Designing a minibinder against a YceI family protein

Target, a YceI family protein from Propionibacteriales: MTTGSASPIDVPAAGRYRIDPQQSTVSYSGRHMFGLGVVHATFMISSGELFVADPPTASTATVVIAADSFASGNARRDKDVSAASLLDVATYPTITFASDGLRPDGERWVLSGTVTAHGTTVPVEVMIDRVMQEGDGIRLHARAEHLDRYDFGISKSKGMVGRYLDLDFDIFARPV

Starting binder, 64 residues: MESEEEKRARLVRRMKELLLEFKAAGENDDLAFDFFQEMEAGDEFLSDMDDEAVEEVEEWARRQ

Folding the sequences together gives this model.
């Protein structure tokens, strides 16, 4: 049976693709209250583009996230996260990602690049574990785990907001 | 005069007490923000918790 051994990554046709913010989700998770609670939230993508190259390892991605879009279902939390002591969205309205490399890693791909948040640019690796065709576009799932907010200078509220966080990306992109 | 080790132990104990109060109150989100505001009022308290103290409280909390 071939289904159990199929690659989770179906390399898309080469070309440019525009991320559709309304059909894409960025999910945050992090421990709060000294680990007594886990907070799940979302961010909204403002814009983004994928360039699928030939060879695929030359592909690139850029994403712009609205920093003020953190949504946990609790308005007080959301306001505090956006405030000057944490994300400081009044000063830094966007969180951006720009890739600088793509390499295979087993059945997954690692997209290396940088995230800029809170005025600081930090190298990150994003694990892409699923790519498939969906209609005329592509659906991509990726994960950035164990991001350290202190690297971005977002170090207030120690313990109350956990140091490490995970981001999960469910991206739909249409050919342009 | 309180040594750095004594200060650290005092801060850890005080934070454990506050977290137990939060748990006893039912761990709802709105109470978490009231607790957060109380900790912000004691800003020296939170800013004086080094990473080791935070890790100790977090490890203790996992066992609760």
């Amino acid at each position: 049976m071939t289904t159990g051994s199929a690659s989770p990554i179906d390399v898309p046709a080469a070309g440019r693709y525009r991320i559709d913010p309304q059909q894409s989700t960025v999910s945050y998770s992090g421990r709060h209250m000294f680990g007594l609670g886990v907070v799940h939230a979302t961010f909204m993508i403002s814009s983004g583009e994928l360039f699928v190259a030939d060879p695929p390892t030359a592909s690139t991605a850029t994403v712009v996230i609205a920093a003020d879009s953190f949504a946990s279902g609790n308005a007080r939390r959301d306001k505090d996260v956006s405030a000057a002591s944490l994300l400081d969205v009044a000063t830094y309205p966007t969180i951006t990602f720009a890739s600088d490399g793509l390499r295979p890693d087993g059945e997954r791909w690692v997209l290396s690049g940088t995230v800029t948040a809170h005025g600081t640019t930090v190298p990150v690796e994003v694990m892409i574990d699923r790519v498939m065709q969906e209609g005329d576009g592509i659906r991509l799932h990726a994960r950035a785990e164990h991001l350290d907010r202190y690297d971005f200078g977002i170090s207030k509220s120690k313990g109350m907001v956990g140091r490490y966080l995970d981001l999960d990306f469910d991206i739909f992109a249409r050919p342009v | 005069m309180e040594s750095e080790e004594e200060k650290r132990a005092r801060l850890v104990r005080r934070m454990k007490e506050l977290l137990l109060e939060f748990k006893a109150a039912g761990e709802n989100d709105d109470l978490a923000f009231d607790f957060f505001q109380e900790m912000e009022a004691g800003d020296e308290f939170l800013s004086d918790m080094d990473d080791e103290a935070v890790e100790e409280v977090e490890e203790w909390a996992r066992r609760q």

The site on the target has three parts. Met33, Phe34 and Leu36 form a hydrophobic patch, met mainly by binder helices 1 and 4. Asn74, Arg76 and Arg77 form a polar, positively charged patch facing helix 2. A loop carrying Ser157, Lys158 and Met160 meets helices 2 and 4.

All structures and outcomes here come from computation, and none has been checked by experiment. Each variant is made from and compared with the template, the best design so far. Substitutions are always in the binder.

1. What does F36Y do, adding a hydroxyl to a helix 2 ring that rests against the target's Ser157 and Met160? Prediction: The substitution is neutral in the model, and the template stays. Tyr36 keeps the Met160 contact and hydrogen-bonds to Ser157, while binder Asp29 gains a hydrogen bond to target Asn74. Such bonds may only repay the cost of taking polar groups out of water.

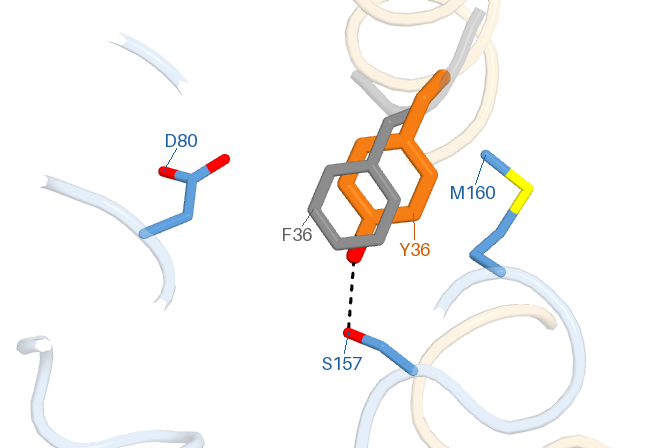
F36Y beside target Asp80, Ser157 and Met160, with the old side chain in gray, the new one in orange and target residues in blue. The close-ups each come from a single predicted structure, whose polar contacts are dashed; the text follows the consensus of the predictions, so the two can differ.

2. How does A32P fare, where the small Ala32 of helix 2 sits against the target's Met33? Prediction: This variant is predicted to bind far worse and is dropped. It cannot be placed reliably on the target. Proline lacks the backbone NH that a helix uses for hydrogen bonding, so it may distort helix 2.

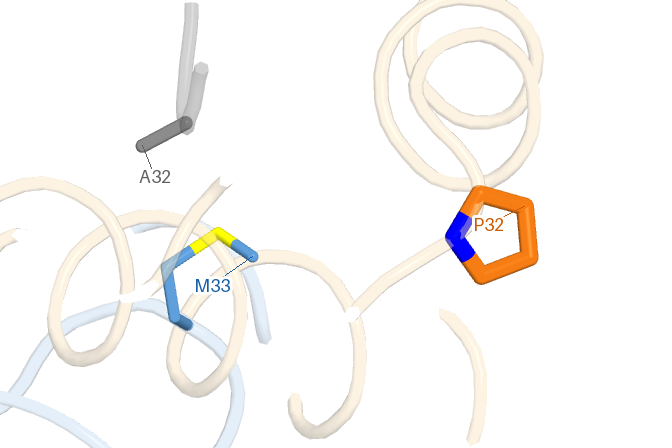
A32P near target Met33, with the variant laid onto the template's pose.

3. What follows from F33N+E40Y+E58V? In helix 2, Phe33 lies against the target's Asn74, Arg76 and Arg77, and Glu40 grazes its Ser157; in helix 4, Glu58 touches its Phe34. Prediction: The set is a predicted loss, with no dependable bound structure. The small, polar Asn33 may give up useful packing, but the three effects cannot be separated.

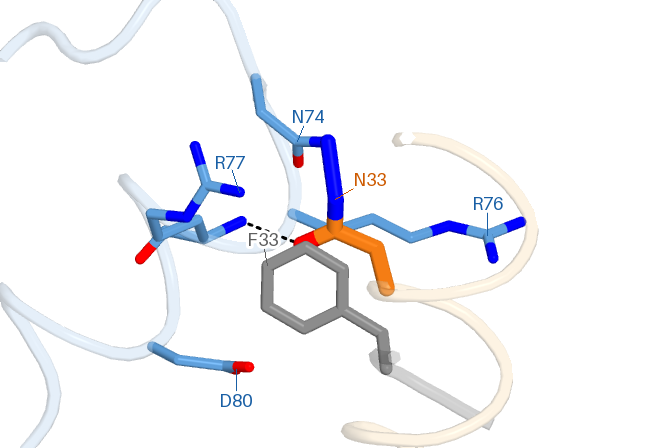
F33N with target Asn74, Arg76, Arg77 and Asp80.

4. What about D30N+A32S+F36Y, all in helix 2? Asp30 only brushes the target's Asn74 and Arg76, while Ala32 meets its Met33 and Phe36 its Ser157 and Met160. Prediction: A large loss is predicted, and the binding geometry becomes uncertain. F36Y was neutral alone, so suspicion falls on the charge removed at position 30, the hydroxyl placed beside Met33, or both.

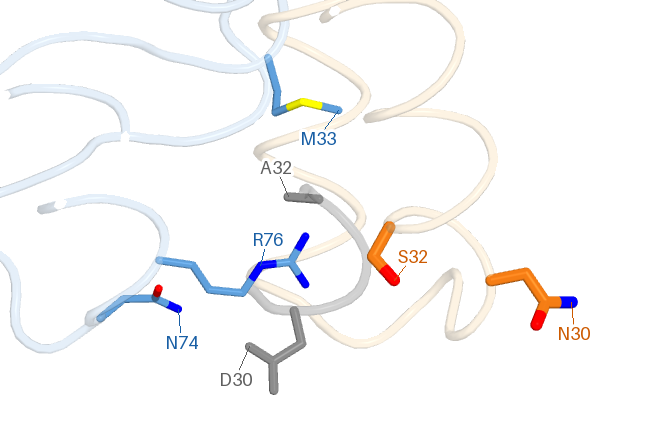
D30N and A32S near target Met33, Asn74 and Arg76, with the variant superimposed on the template's pose.

5. How does helix 2 respond to D29G+D30S+F33L? Asp29 forms a salt bridge with the target's Arg77, Asp30 sits at the edge of the same basic patch, and Phe33 lies across it. Prediction: The combination is predicted to be deleterious, and the starting design remains the template. The new contacts cannot be trusted. Removing acids opposite arginines is a plausible cause, and glycine may also loosen the helix, though this variant isolates neither effect.

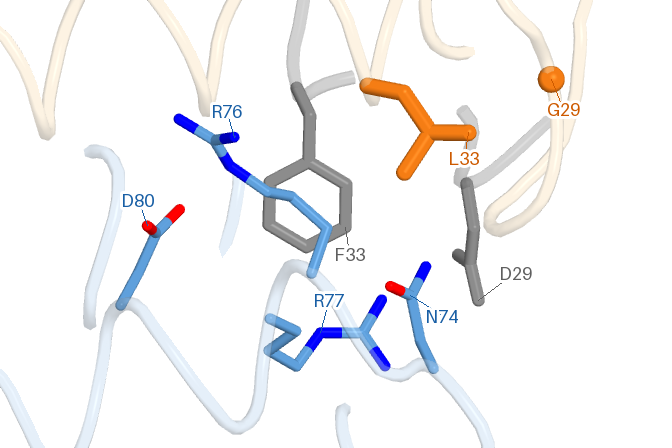
F33L and D29G with target Asn74, Arg76, Arg77 and Asp80.

6. What comes of F36W+A61S, which enlarges the ring facing the target's Ser157 and Met160 and adds a hydroxyl where helix 4 touches its Leu36? Prediction: Predicted binding is about the same, so neither substitution is kept. Trp36 retains the old contacts, hydrogen-bonds to Ser157 and reaches target Val161, and binder Glu40 also bonds to Ser157. Ser61 stays on Leu36 and bonds to the backbone of target Phe34. Extra contacts need not add up to a better design.

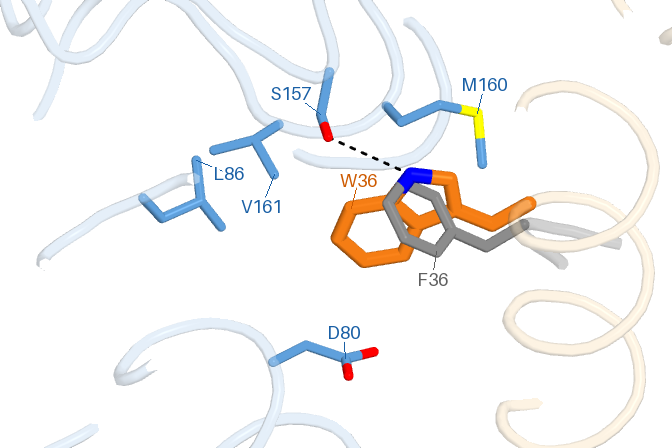
F36W among target Asp80, Leu86, Ser157, Met160 and Val161.

7. What does F33L do alone, replacing the ring that lies on the target's Asn74, Arg76 and Arg77? Prediction: The variant is predicted to bind better and becomes the template. Leu33 stays against both arginines but leaves Asn74, which now hydrogen-bonds to binder Asp29. Binder Asp30 gains a salt bridge to Arg76, and binder Phe35 reaches target Met33. The smaller side chain probably lets helix 2 settle into a closer fit. This also points to the aspartate substitutions as the source of the loss in variant 5.

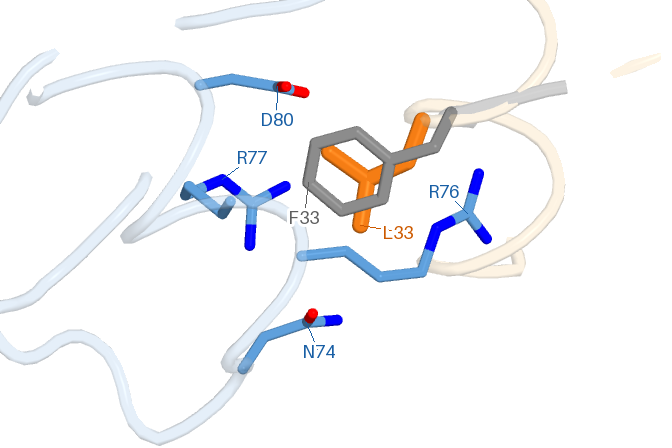
F33L facing target Asn74, Arg76, Arg77 and Asp80.

8. What is the effect of E40G+A61L? In this template, Glu40 hydrogen-bonds to the target's Ser157 and Ala61 touches its Leu36. Prediction: The pair is predicted to bind worse. Gly40 has no lasting contact, while Leu61 touches target Phe34 and Leu36. Binder Asp51 gains a hydrogen bond and packing with target Tyr150, but binder Leu19 loses target Met33 and Leu36. The bulkier leucine may push helix 1 aside, or glycine may cost both a hydrogen bond and helix stability.

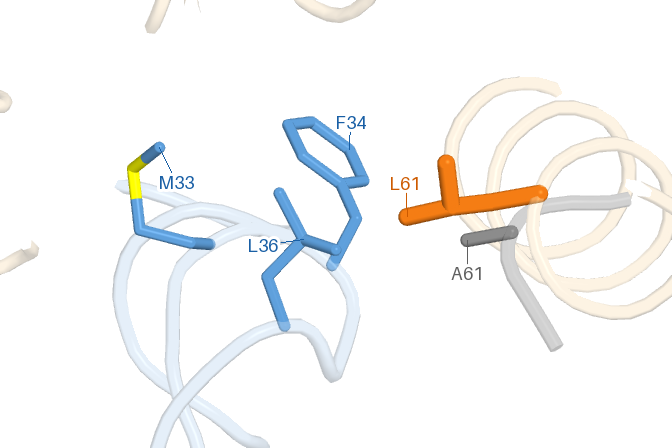
A61L beside target Met33, Phe34 and Leu36.

9. Where does E27Y+A32E lead, given that Glu27, in a binder loop, skims the target's Leu36 and Ala32 rests on its Met33? Prediction: The result is a predicted loss. Tyr27 meets target Gly37, and Glu32 keeps Met33 while adding a hydrogen bond to target His32 and a salt bridge to Arg77. However, binder Asp30 loses its bridge to Arg76, and binder Leu19 and Ala61 part from Met33 and Leu36, respectively. Fitting a longer side chain at position 32 may shift the whole interface, although Tyr27 could contribute.

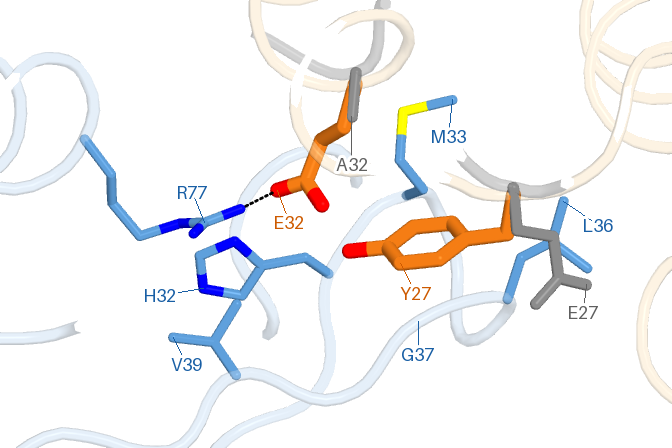
A32E and E27Y with target His32, Met33, Leu36, Gly37, Val39 and Arg77.

10. What happens with D30N alone, now that Asp30 forms a salt bridge with the target's Arg76? Prediction: The substitution is predicted to be deleterious. Asn30 makes only glancing contact with target Asn74 and Arg76. Because asparagine is nearly the same size as aspartate, the missing negative charge is the likely cause.

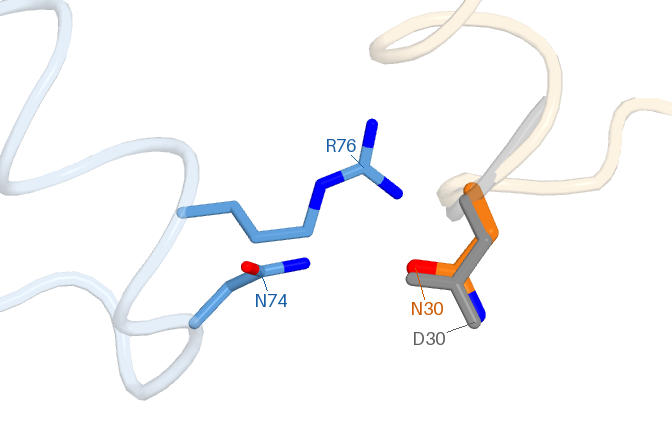
D30N next to target Asn74 and Arg76.

11. How does L19Q+D29Q compare? Leu19 in helix 1 spans the target's Met33, Phe34 and Leu36, and Asp29 engages its Asn74 and Arg77. Prediction: Binding is predicted to be far worse, and no convincing placement emerges. One glutamine brings a polar group to a hydrophobic patch and the other removes a charge opposite an arginine; either could be responsible.

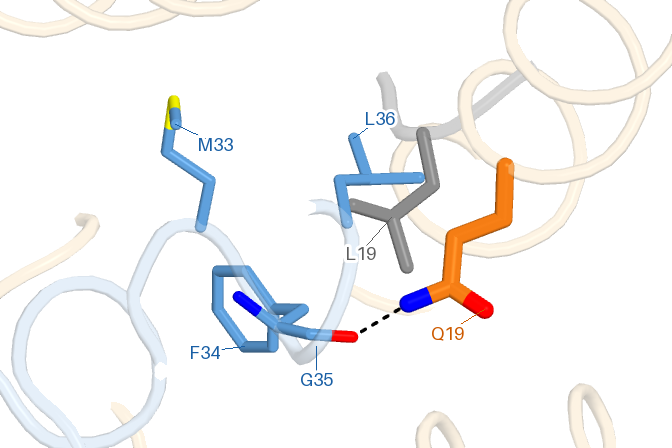
L19Q with target Met33, Phe34, Gly35 and Leu36.

12. What does Q37H change, where Gln37 of helix 2 hydrogen-bonds to the target's Arg76? Prediction: It is predicted to be neutral and is not carried forward. His37 keeps that bond and also touches and hydrogen-bonds to target Asp80. Either polar side chain seems to serve here.

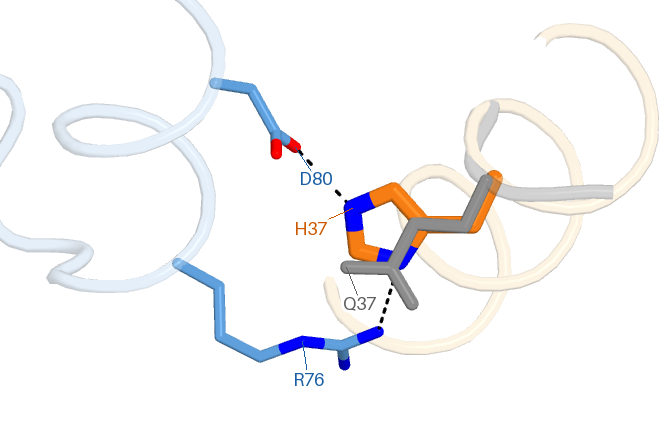
Q37H beside target Arg76 and Asp80.

13. What results from D29E+E40Y+S47T? Asp29 pairs with the target's Asn74 and Arg77, Glu40 bonds to its Ser157, and Ser47 in helix 3 has no regular partner on the target. Prediction: The predicted loss is large, leaving the bound arrangement unresolved. Glutamate keeps the charge at position 29 but may be too long for the site. E40Y also appeared in the loss of variant 3, however, so the cause remains open.

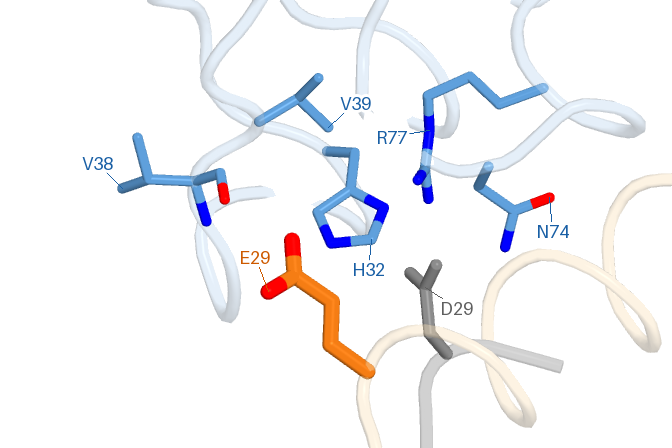
D29E near target His32, Val38, Val39, Asn74 and Arg77, with the variant laid onto the template's pose.

14. How does F22Y+D48E fare? Phe22 in helix 1 leans on the target's Met33 and Leu36, while Asp48 in helix 3 makes no sustained contact. Prediction: There is essentially no predicted change, and the template stays. Tyr22 touches the same residues, and Glu48 remains uninvolved. The ring probably does the work at position 22, with room for a hydroxyl.

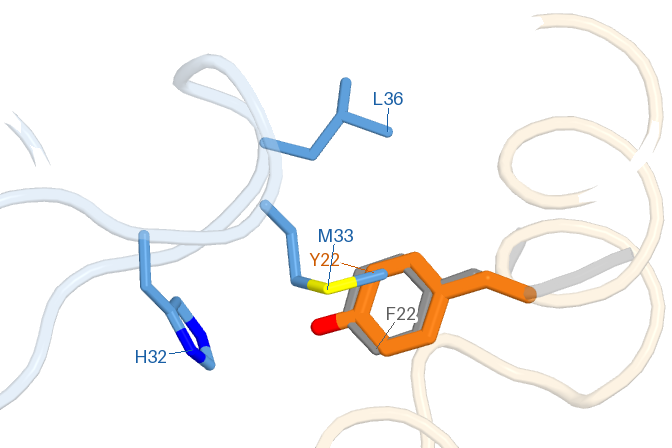
F22Y with target His32, Met33 and Leu36.

15. What about M15I+G42D, where Met15 in helix 1 touches the target's Phe34 and Gly42 lies in a binder loop outside the contact surface? Prediction: This is a predicted gain, and both substitutions join Leu33 in the template. Ile15 still meets Phe34 and Asp42 finds no stable partner, so the contacts do not explain the result. A less flexible side chain against Phe34 or a stiffer loop might contribute.

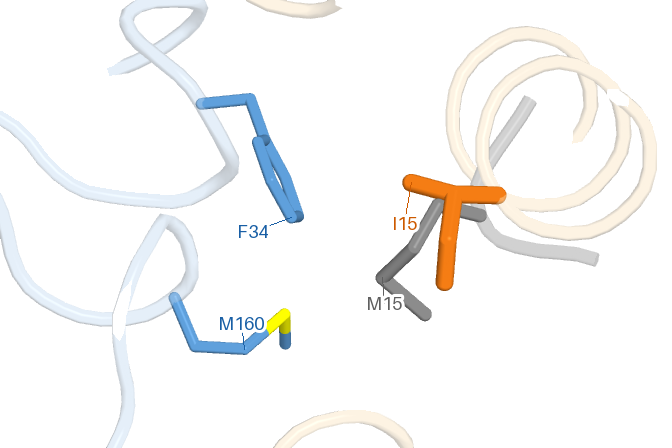
M15I near target Phe34 and Met160.

16. What does S47D+V57I+E58K do? Ser47 stays clear of the target, while Val57 and Glu58 in helix 4 both lie against its Phe34. Prediction: The variant is predicted to bind better, and all three substitutions enter the template. Ile57 and Lys58 keep the Phe34 contact, and Asp47 gains none. Isoleucine's extra carbon may fill space around the ring, or the rearranged charges may help, but the contacts single out no cause.

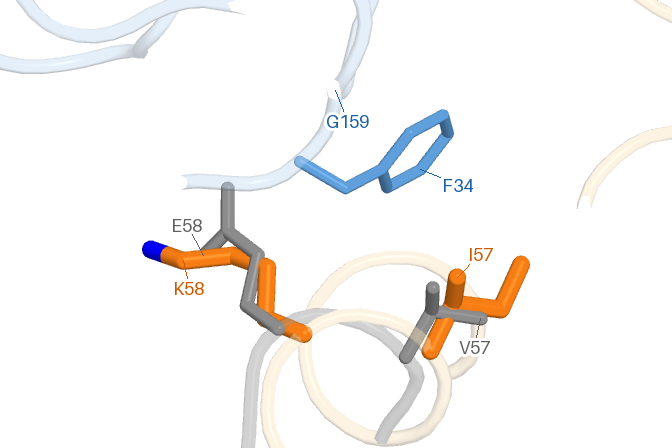
E58K and V57I with target Phe34 and Gly159.

17. What follows from F36L, with Phe36 now lying against the target's Asp80, Ser157 and Met160? Prediction: Leucine is predicted to be deleterious, so Phe36 stays. Leu36 reaches only Met160, and binder Glu40 ends up near the like-charged target Asp80. Since tyrosine and tryptophan were tolerated in variants 1 and 6, this position appears to need the breadth of an aromatic ring.

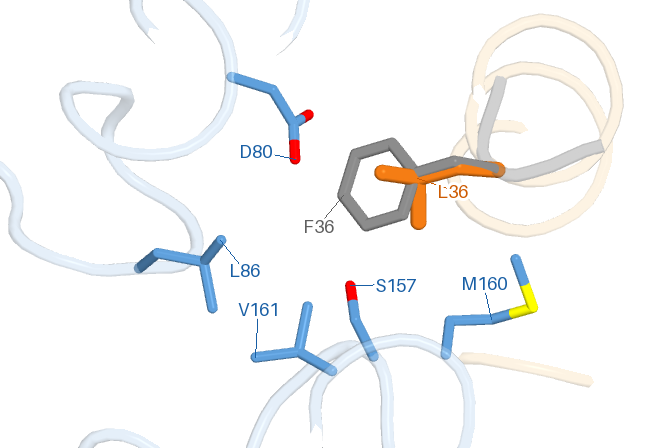
F36L among target Asp80, Leu86, Ser157, Met160 and Val161.

The best design overall is variant 16, which carries M15I+F33L+G42D+S47D+V57I+E58K. It is predicted to bind far better than the starting design, and its interface is modelled with confidence.

Final binder: MESEEEKRARLVRRIKELLLEFKAAGENDDLALDFFQEMEADDEFLDDMDDEAVEEIKEWARRQ

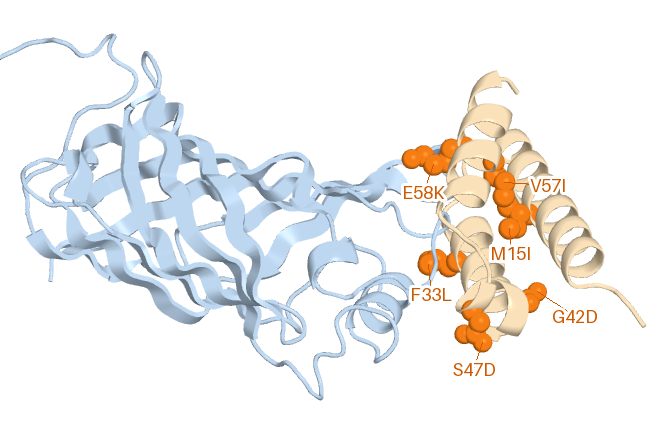
The final complex, with the target in pale blue, the binder in pale orange and side chains that differ from the start as orange spheres.

What does this target want from a binder? The predictions favor a nonpolar surface around its Met33, Phe34 and Leu36. The binder supplies this with Ile15, Leu19, Phe22, Ala32, Phe35, Val54, Ile57 and Ala61, with Lys58 also lying against Phe34. Tyrosine is tolerated at position 22. Alanine is the safest choice at 32, where every replacement came in a variant with a predicted loss, and a small residue looks preferable at 61.

Opposite the target's Arg76 and Arg77, the predictions favor binder aspartates at 29, 30 and 34, with the most direct evidence for Asp30, and leucine over phenylalanine at 33. At the target loop from Ser157 to Met160, they favor an aromatic binder residue at 36. It is accompanied by Met39 and Phe45, a hydrogen bond from Glu40, and a salt bridge from Asp51 to target Lys158.

The predictions argue against proline at binder position 32, removing the charge at 30 and giving up the ring at 36. Less directly, because they came in combinations, they discourage replacing Asp29, a polar residue at 19, and glycine or tyrosine at 40. Added hydrogen bonds do not reliably bring a predicted gain, so a new contact is best judged by what it does to the rest of the interface.